Client: The target is a DUF732 domain-containing protein, possibly just one domain of it. The site combines a greasy stretch near the N-terminus with serine-rich loops and scattered charges. How can an antibody Fv satisfy both kinds of surface?

Target: MKLIARTAAAAVLLSLPMTLAACGGGGSKPSKADAATGYAKIMQSKGISSSVANKVATCTLDKTYDKLSAKTLNAMKSGSSSSKGDAKDETTLKNATTTCATAAVKGS

Starting design: VH: EVQLVESGGGLVQPGGSLRLSCAASGYAIGLYTTHWVRQAPGKGLEWVGYNIAIIGNQNYNEKFKGRFTISSDKSKNTAYLQMNSLRAEDTAVYYCSRTDWYWPFDYWGQGTLVTVSS VL: DIQMTQSPSSLSASVGDRVTITCRASQAVSDWLAWYQQKPGKAPKLLIYSASTLQTGVPSRFSGSGSGTDFTLTISSLQPEDFATYYCQENYKAPFTFGQGTKVEIK

The predicted pose of the binder on its target:
């Protein structure tokens, strides 16, 4: 039996590492702007230009801020791939980031 | 079925140019990051760079700055590596590969050999 | 740039042995580390990503561990088809870098 590969459309950009955390000191939610700034830094660490990273990150947070956990938002704010988000947020974040990457190209 | 097929390798003189192609099937290259990785005979793997077609973003190993250009053509579902000012040390098998959300190289082509020699 | 150093450069082992390969990063890469297997004349094949996640279709005798700077690939019971060169690779930040490789030979 072979599992279906996770190759559905989404893999355009940097993922935030996720963990299956039961609870965990997500703390209070950062501002949308701080989370977007940090997420853009994570993308830039993978070689994405600052212009594209900022557009995609802003769009992503506009779509997801109210849906994402404090843990995930604080991992974004950190600006580092070493902070982990909550695994329950992975699908939401992956889908929004992909949608926003597509929109950024069309808008340019 | 996901497949990547490189082509365009061959023998070229120092200072010459060559364009490699990476034809993708089973997925749309615009939705993934396409990388080039090379391996000199008997040596390890070396990352060359990538193109993210959907956002028009390229990133290169600084070692190749100004000599190599990565691009894509979504209508042909094909990525390209343009190599200029080739040197003997550029002799290698050149692979294309893709990455997804976690950035592992999950599918690779078979490679195409570039030999730079007089 | 992050340097990835593998140990050992090569090893010989018998079928059934437990084989361990290590990889050290020059700076912390969290768990953004992958392992690849390459057989002669073939392209590399992804075994493990995110330090410890087994790629679909890879036998369960392969496992990965570690975080930060020190990582290990383990083959719990070596099989004849495991003769290959193994590479670690960080995808923490560009430029992405590979270890120099570990050649595993079957006695």

Consultant: Nonpolar patches generally need close packing, while polar groups need partners to replace the water they lose. Every structure here, and every gain, loss or tie, is a computational estimate rather than a measurement. Numbering is sequential along each chain, and binder residues are marked VH or VL.

Client: Would VH Asp100 to Gln with VH Tyr102 to Arg be worth keeping?

Consultant: Not especially; predicted binding barely changes, so the starting design remains the working design. In CDR-H3, Asp100 only grazes target Arg6 and Tyr102 hydrogen-bonds to target Glu90. Neither replacement holds a contact, but VH Trp101 picks up a bond to Glu90, perhaps compensating.

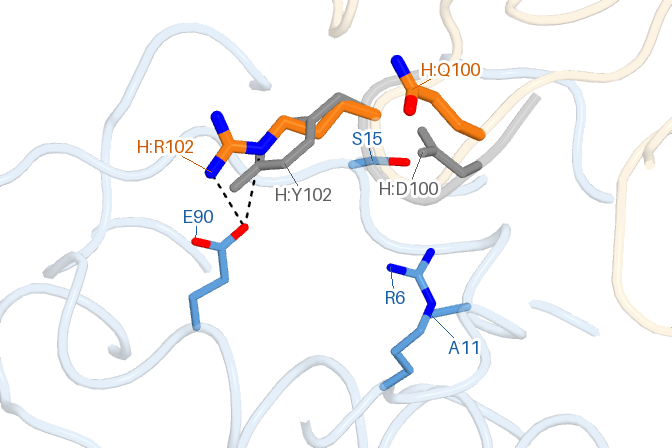
VH Tyr102 to Arg and Asp100 to Gln, old side chains gray and new orange, with target Arg6, Ala11, Ser15 and Glu90 in blue. Here and below, any dashes link polar atoms that lie close in one sampled model; a bond that most other predictions lack is treated as absent in the text.

Client: Take VH Ile54 to Phe, Trp101 to Leu and Tyr102 to Ile, plus VL Tyr92 to Asn. My colleague expects weaker binding. Do you?

Consultant: Yes, the prediction is far worse, with no dependable binding arrangement. VH Ile54 is peripheral, but the three aromatics contact target residues including Leu14, Lys94, Glu90 and Ser81. Losing those rings together may cost too much surface, though no single substitution can be blamed.

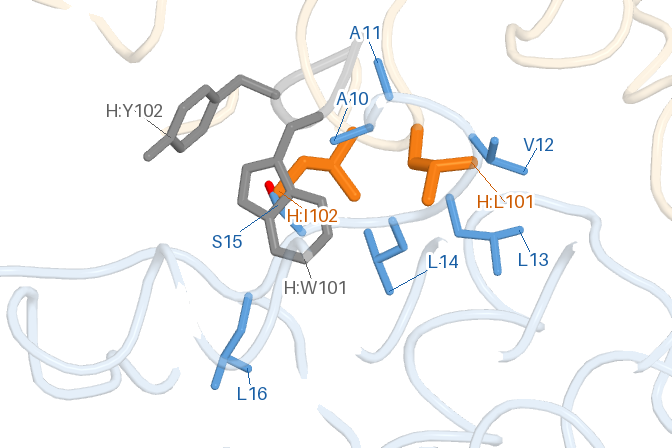
VH Trp101 to Leu and Tyr102 to Ile, overlaid on the earlier pose, with target Ala10 through Leu16.

Client: What happens with VH Leu31 to Asn and VL Tyr92 to Phe?

Consultant: Predicted binding goes up, and this becomes the working design. VH position 31, in CDR-H1, brushes the target's N-terminal stretch either way. In CDR-L3, Phe92 gives up tyrosine's hydrogen bond to target Ser80 but keeps its backbone bond to Lys46 and its packing against Ser81. The contacts don't explain the gain.

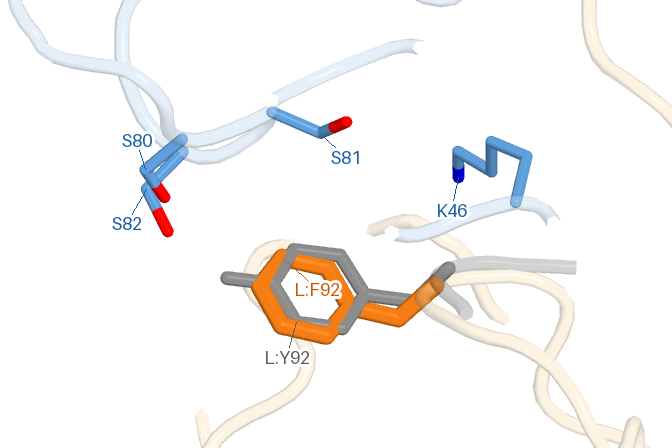
VL Tyr92 to Phe with target Lys46, Ser80, Ser81 and Ser82.

Client: So if I introduce VH Ile52 to Phe, Asp100 to Val and Trp101 to Glu, plus VL Ala94 to Ser, does binding go down?

Consultant: No, it is predicted to rise, and all four carry forward. In CDR-H2, Phe52 lies against target Val12 and Leu13, where isoleucine met Val12 and Ile48. VH Glu101 trades tryptophan's broad packing for contact with target Ala11 and a salt bridge to Lys94, although like-charged Glu90 is close. VH Val100 only skims the target, and VL Ser94 keeps the backbone bond to target Ser45 while losing packing on Lys46. Some contacts with target Gly47 also go. Better nonpolar packing and the charge pair may contribute, but the credit is shared.

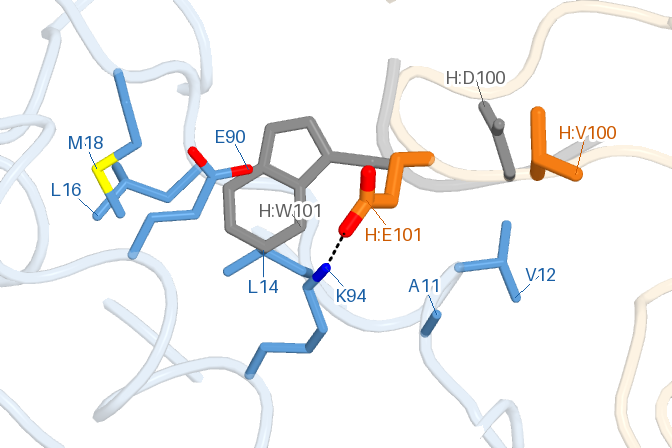
VH Trp101 to Glu and Asp100 to Val with target Ala11, Val12, Leu14, Glu90 and Lys94.

Client: Would VL Phe92 to Leu help or hurt?

Consultant: Hurt, by prediction. Both residues bond through their backbone to target Lys46 and rest against Ser81, so the contacts don't account for it. Possibly a flat ring fits this loop better than a branched chain.

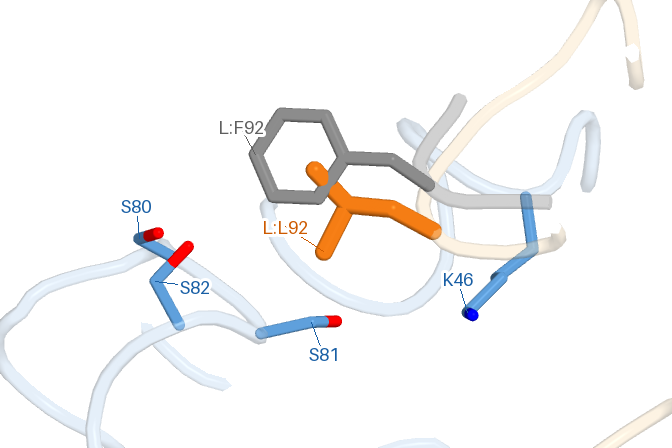
VL Phe92 to Leu with target Lys46, Ser80, Ser81 and Ser82.

Client: Are VH Val100 to Thr and VL Phe92 to Asp worth adopting?

Consultant: No, predicted binding falls sharply and no reliable pose emerges. VH Val100 hardly meets target Val12, whereas VL Phe92 packs against Ser81. I suspect the swap of a ring for a small charged group, but this pair doesn't isolate it.

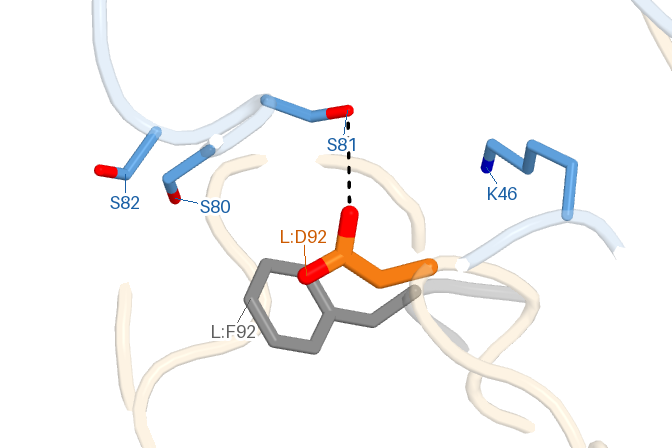
VL Phe92 to Asp with target Lys46, Ser80, Ser81 and Ser82.

Client: With VH Asn59 to Asp and VL Asp31 to Trp, my colleague anticipates poorer binding. Is that so?

Consultant: Yes, much poorer in the prediction, which finds no convincing complex. Tryptophan cannot replace the salt bridge from VL Asp31, in CDR-L1, to target Lys84. VH Asn59 sits against target Gly47, which offers no charge to balance an aspartate. Either could matter.

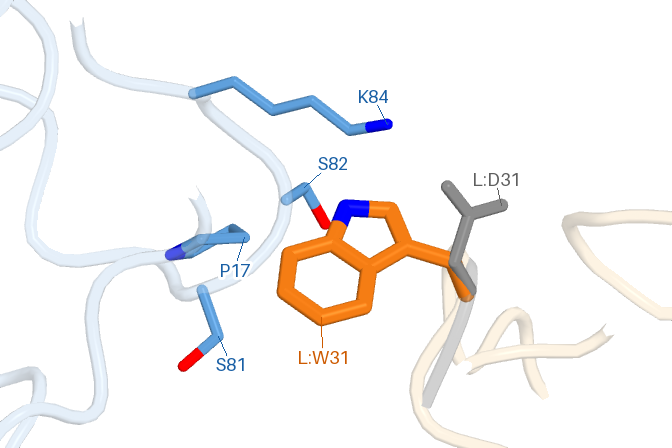
VL Asp31 to Trp, overlaid on the earlier pose, with target Pro17, Ser81, Ser82 and Lys84.

Client: What does VH Thr33 to Pro do to binding?

Consultant: It likely goes up, and proline joins the working design. Threonine only grazes target Val12, while proline packs against it, although VL Phe92 loses its packing on Ser81. A nonpolar ring plausibly suits valine better than a hydroxyl does, and it may also stiffen CDR-H1.

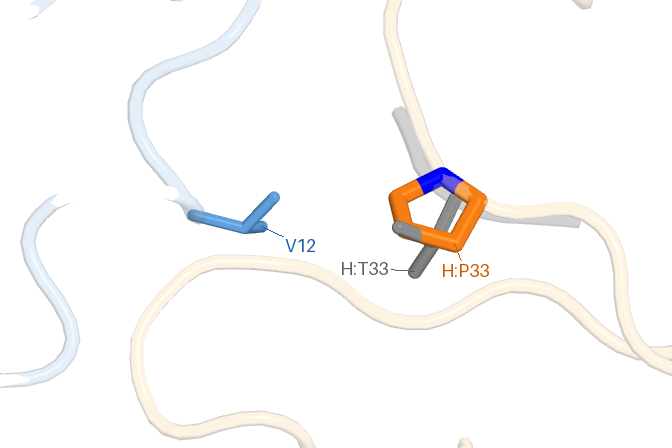
VH Thr33 to Pro with target Val12.

Client: If I introduce VH Thr99 to Asp and VL Phe92 to Leu, does binding drop?

Consultant: Yes, it is predicted to. VH position 99 just skims target Val12 either way. VL Phe92 now rests on target Ser82, a contact leucine lacks, and VL Trp32 loses a hydrogen bond to Ser81. VH Glu101 gains packing on target Lys94, apparently too little to compensate. Leucine has already hurt alone, so aspartate's share is unclear.

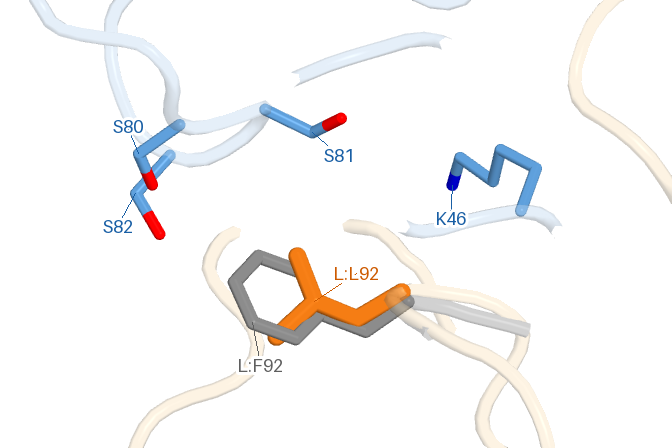
VL Phe92 to Leu with target Lys46, Ser80, Ser81 and Ser82.

Client: Do VH Glu101 to Tyr and VL Phe92 to His help or hurt?

Consultant: They hurt predicted binding, despite new contacts. Glu101, by now packing only on target Ala11, gives way to a tyrosine that reaches Leu14, Glu90 and Lys94. His92 shifts from target Ser82 to Ser81 and hydrogen-bonds there. However, VH Asn31 loses the backbone bond it now makes with target Ala10, which may offset those additions.

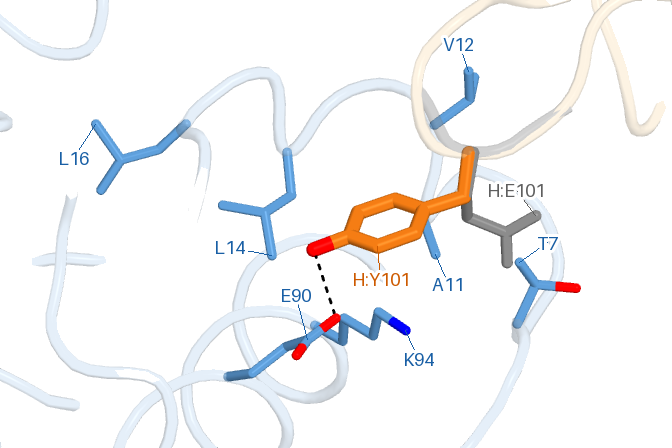
VH Glu101 to Tyr with target Ala11, Leu14, Glu90 and Lys94.

Client: Would you keep VH Phe52 to Tyr and Ile55 to Gln, with VL Phe92 to Asp and Ser94 to Asn?

Consultant: No, this candidate is predicted to be far weaker, without a trustworthy pose. VH Phe52 covers target Ala10, Val12 and Leu13, while VH Ile55 nestles among Leu13, Ile48, Val52 and Val105. Polar groups probably suit that greasy patch poorly. VL Phe92's ring also goes, and VL Ser94 normally pairs with target Ser45, so the cause stays uncertain.

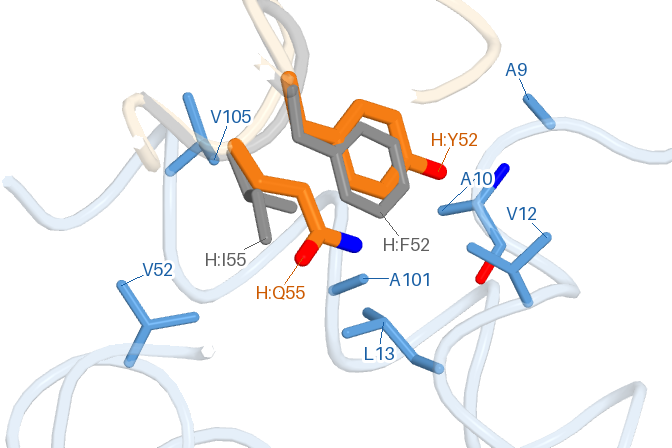
VH Ile55 to Gln and Phe52 to Tyr, overlaid on the earlier pose, with target Ala10, Val12, Leu13, Val52 and Val105.

Client: For VH Glu101 to Ile with VL Asp31 to Glu, my colleague expects a decline. Your opinion?

Consultant: The prediction agrees: a steep decline, and no settled pose. Isoleucine removes a charge beside target Ala11, while glutamate keeps the charge facing target Lys84 but lengthens its reach. Salt-bridge geometry may matter, though the two effects can't be separated.

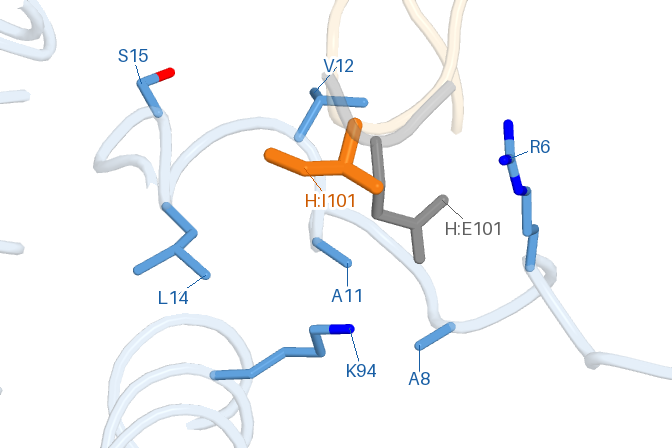
VH Glu101 to Ile, overlaid on the earlier pose, with target Ala11, Val12, Leu14 and Lys94.

Client: What happens in the VH Tyr50 to Thr candidate?

Consultant: Binding likely goes down. This CDR-H2 tyrosine packs on target Gly47 and hydrogen-bonds to the backbone of Lys46 and Gly47. Threonine seems too short to reach. VH Phe52 moves its contacts toward target Gly47 and Ile48, and both it and VH Asn31 let go of Ala10.

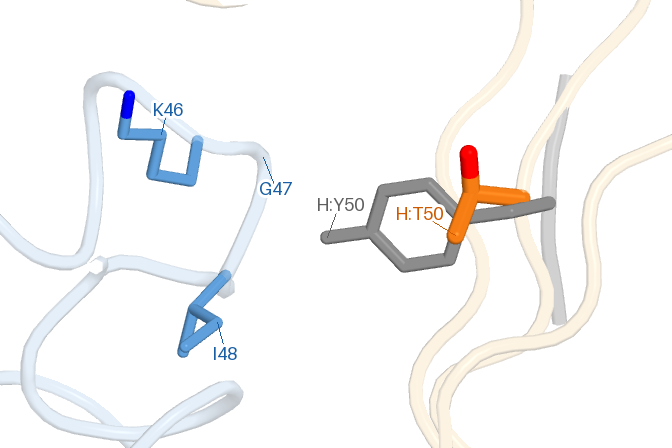
VH Tyr50 to Thr with target Lys46, Gly47 and Ile48.

Client: So with VH Tyr50 to Arg, Phe52 to Ile and Ile55 to Ser, plus VL Tyr49 to Leu, does binding go down?

Consultant: Yes, drastically in the prediction, leaving no credible pose. VL Tyr49 is a framework residue without steady target contact. The VH substitutions together remove tyrosine's bonds to the target backbone and shrink the cover over Leu13 and its neighbors, which seems the likelier cause.

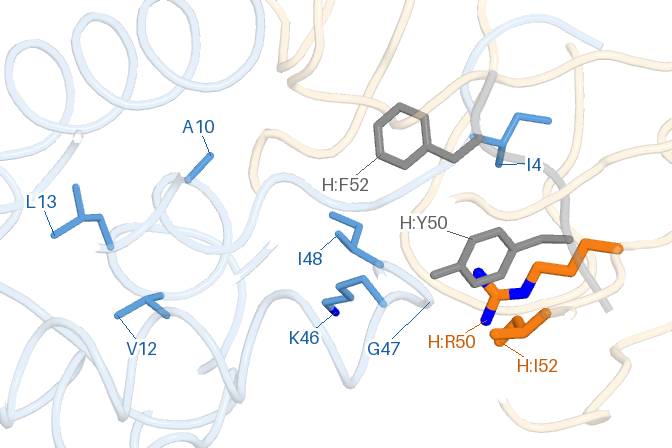
VH Tyr50 to Arg and Phe52 to Ile with target Ala10, Val12, Leu13, Lys46, Gly47 and Ile48.

Client: Would VH Tyr50 to Ala, Tyr102 to Ile and Pro104 to Val, plus VL Ser94 to Arg, help or hurt?

Consultant: Hurt, and heavily, by prediction. The tyrosines' hydrogen bonds to target Lys46, Gly47 and Glu90 vanish, and VH position 104 stays out of contact. VL Arg94 keeps the Ser45 backbone bond and adds packing on Gly47, but the pose shifts and VH Phe52 leaves target Ala10 and Val12. The tyrosines may help hold the binder in register.

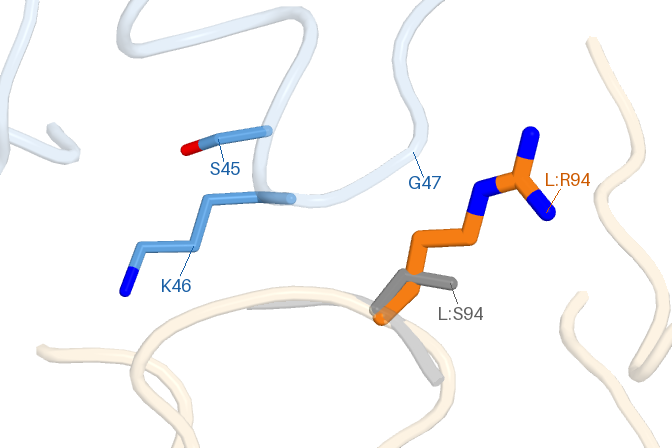
VL Ser94 to Arg with target Ser45, Lys46 and Gly47.

Client: Should I adopt VH Phe52 to Trp, Glu101 to Val and Trp103 to Val, with VL Lys93 to Thr?

Consultant: No, predicted binding declines greatly. VH Trp103 packs on target Val12 and Lys46 and hydrogen-bonds to Ser15 and the Val12 backbone; both new valines merely brush the target. VH Trp52 meets Ala11 and Leu14 instead of phenylalanine's partners, and VH Pro33 loses Val12, suggesting the greasy stretch has slipped. A new bond from VL Thr93 to target Ser45 doesn't rescue it.

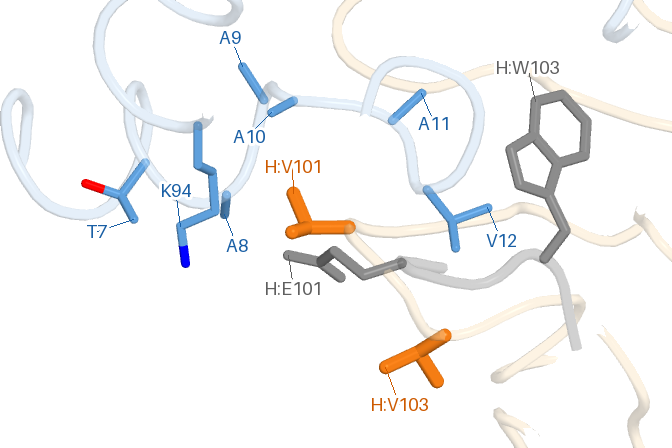
VH Glu101 to Val and Trp103 to Val with target Thr7 through Val12 and Lys94.

Client: Consider VL Ser30 to Arg. Does it bind more poorly, as my colleague thinks?

Consultant: Yes, far more poorly in the prediction. Serine rests against target Ser82. Arginine adds a bond to that backbone but brings its positive charge up against Lys84. Repulsion is a plausible cause, and the hydrogen bonds from VH Tyr102 to target Glu90 and VL Trp32 to Ser81 also disappear.

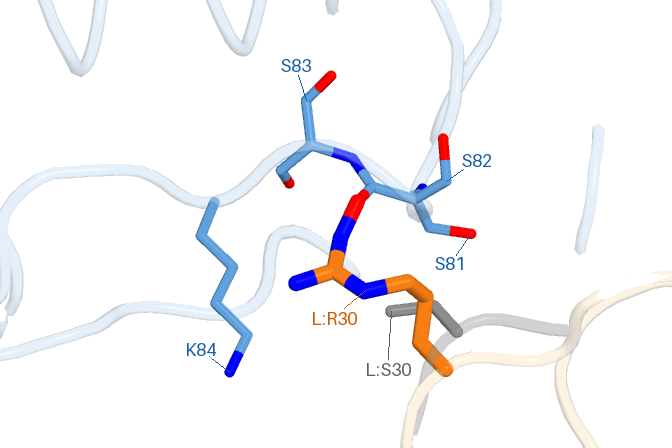
VL Ser30 to Arg with target Ser81, Ser82, Ser83 and Lys84.

Client: What happens with VH Asn31 to Tyr?

Consultant: Binding likely stays put, so asparagine remains. Both residues pack on target Ala9 and pair backbones with Ala10. Tyrosine also reaches Arg6, apparently for little benefit.

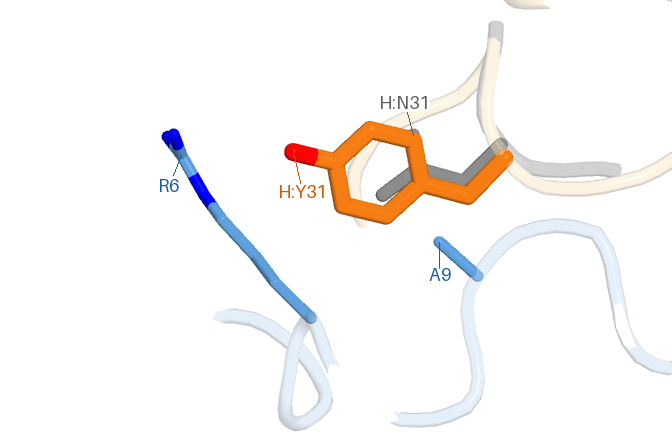
VH Asn31 to Tyr with target Arg6 and Ala9.

Client: Which design is best overall?

Consultant: The working design, with VH Asn31, Pro33, Phe52, Val100 and Glu101, and VL Phe92 and Ser94. It is predicted to bind far better than the start, through a confidently modelled interface.

Final design: VH: EVQLVESGGGLVQPGGSLRLSCAASGYAIGNYPTHWVRQAPGKGLEWVGYNFAIIGNQNYNEKFKGRFTISSDKSKNTAYLQMNSLRAEDTAVYYCSRTVEYWPFDYWGQGTLVTVSS VL: DIQMTQSPSSLSASVGDRVTITCRASQAVSDWLAWYQQKPGKAPKLLIYSASTLQTGVPSRFSGSGSGTDFTLTISSLQPEDFATYYCQENFKSPFTFGQGTKVEIK

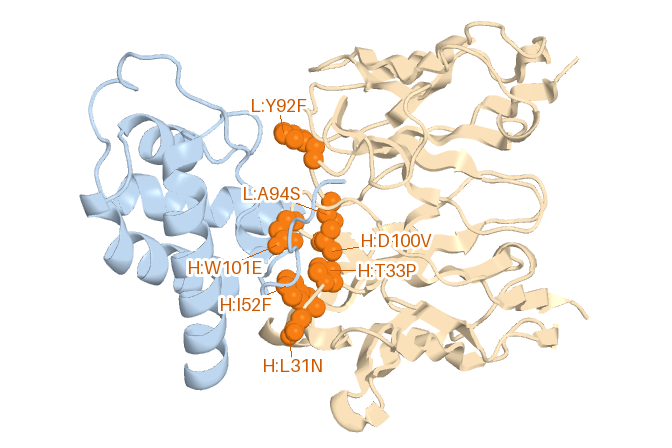
The final complex, target pale blue and binder pale orange, with side chains that differ from the start as orange spheres.

Client: What does this target want from a binder?

Consultant: The predictions favor nonpolar cover over target Val12, Leu13 and their neighbors, supplied by VH Pro33, Phe52, Ile55 and Trp103. At the target's Ser45 to Ser49 segment, they favor hydrogen-bond partners for the backbone, notably VH Tyr50, with VH Asn57 and VL Ser94 alongside. The serine loop is best met by rings, VL Trp32 and Phe92, with VL Asp31 pairing with target Lys84. VH Tyr102 bonds to target Glu90 but seems replaceable, and VH position 31 accepts tyrosine as well as asparagine.

They disfavor positive charge near target Lys84, a short side chain at VH position 50 and leucine at VL position 92. Polar groups in the greasy patch and shrinking VH Trp103 also look costly, though that evidence comes only from combined substitutions. Extra contacts bring no predicted gain here when established ones are lost in exchange.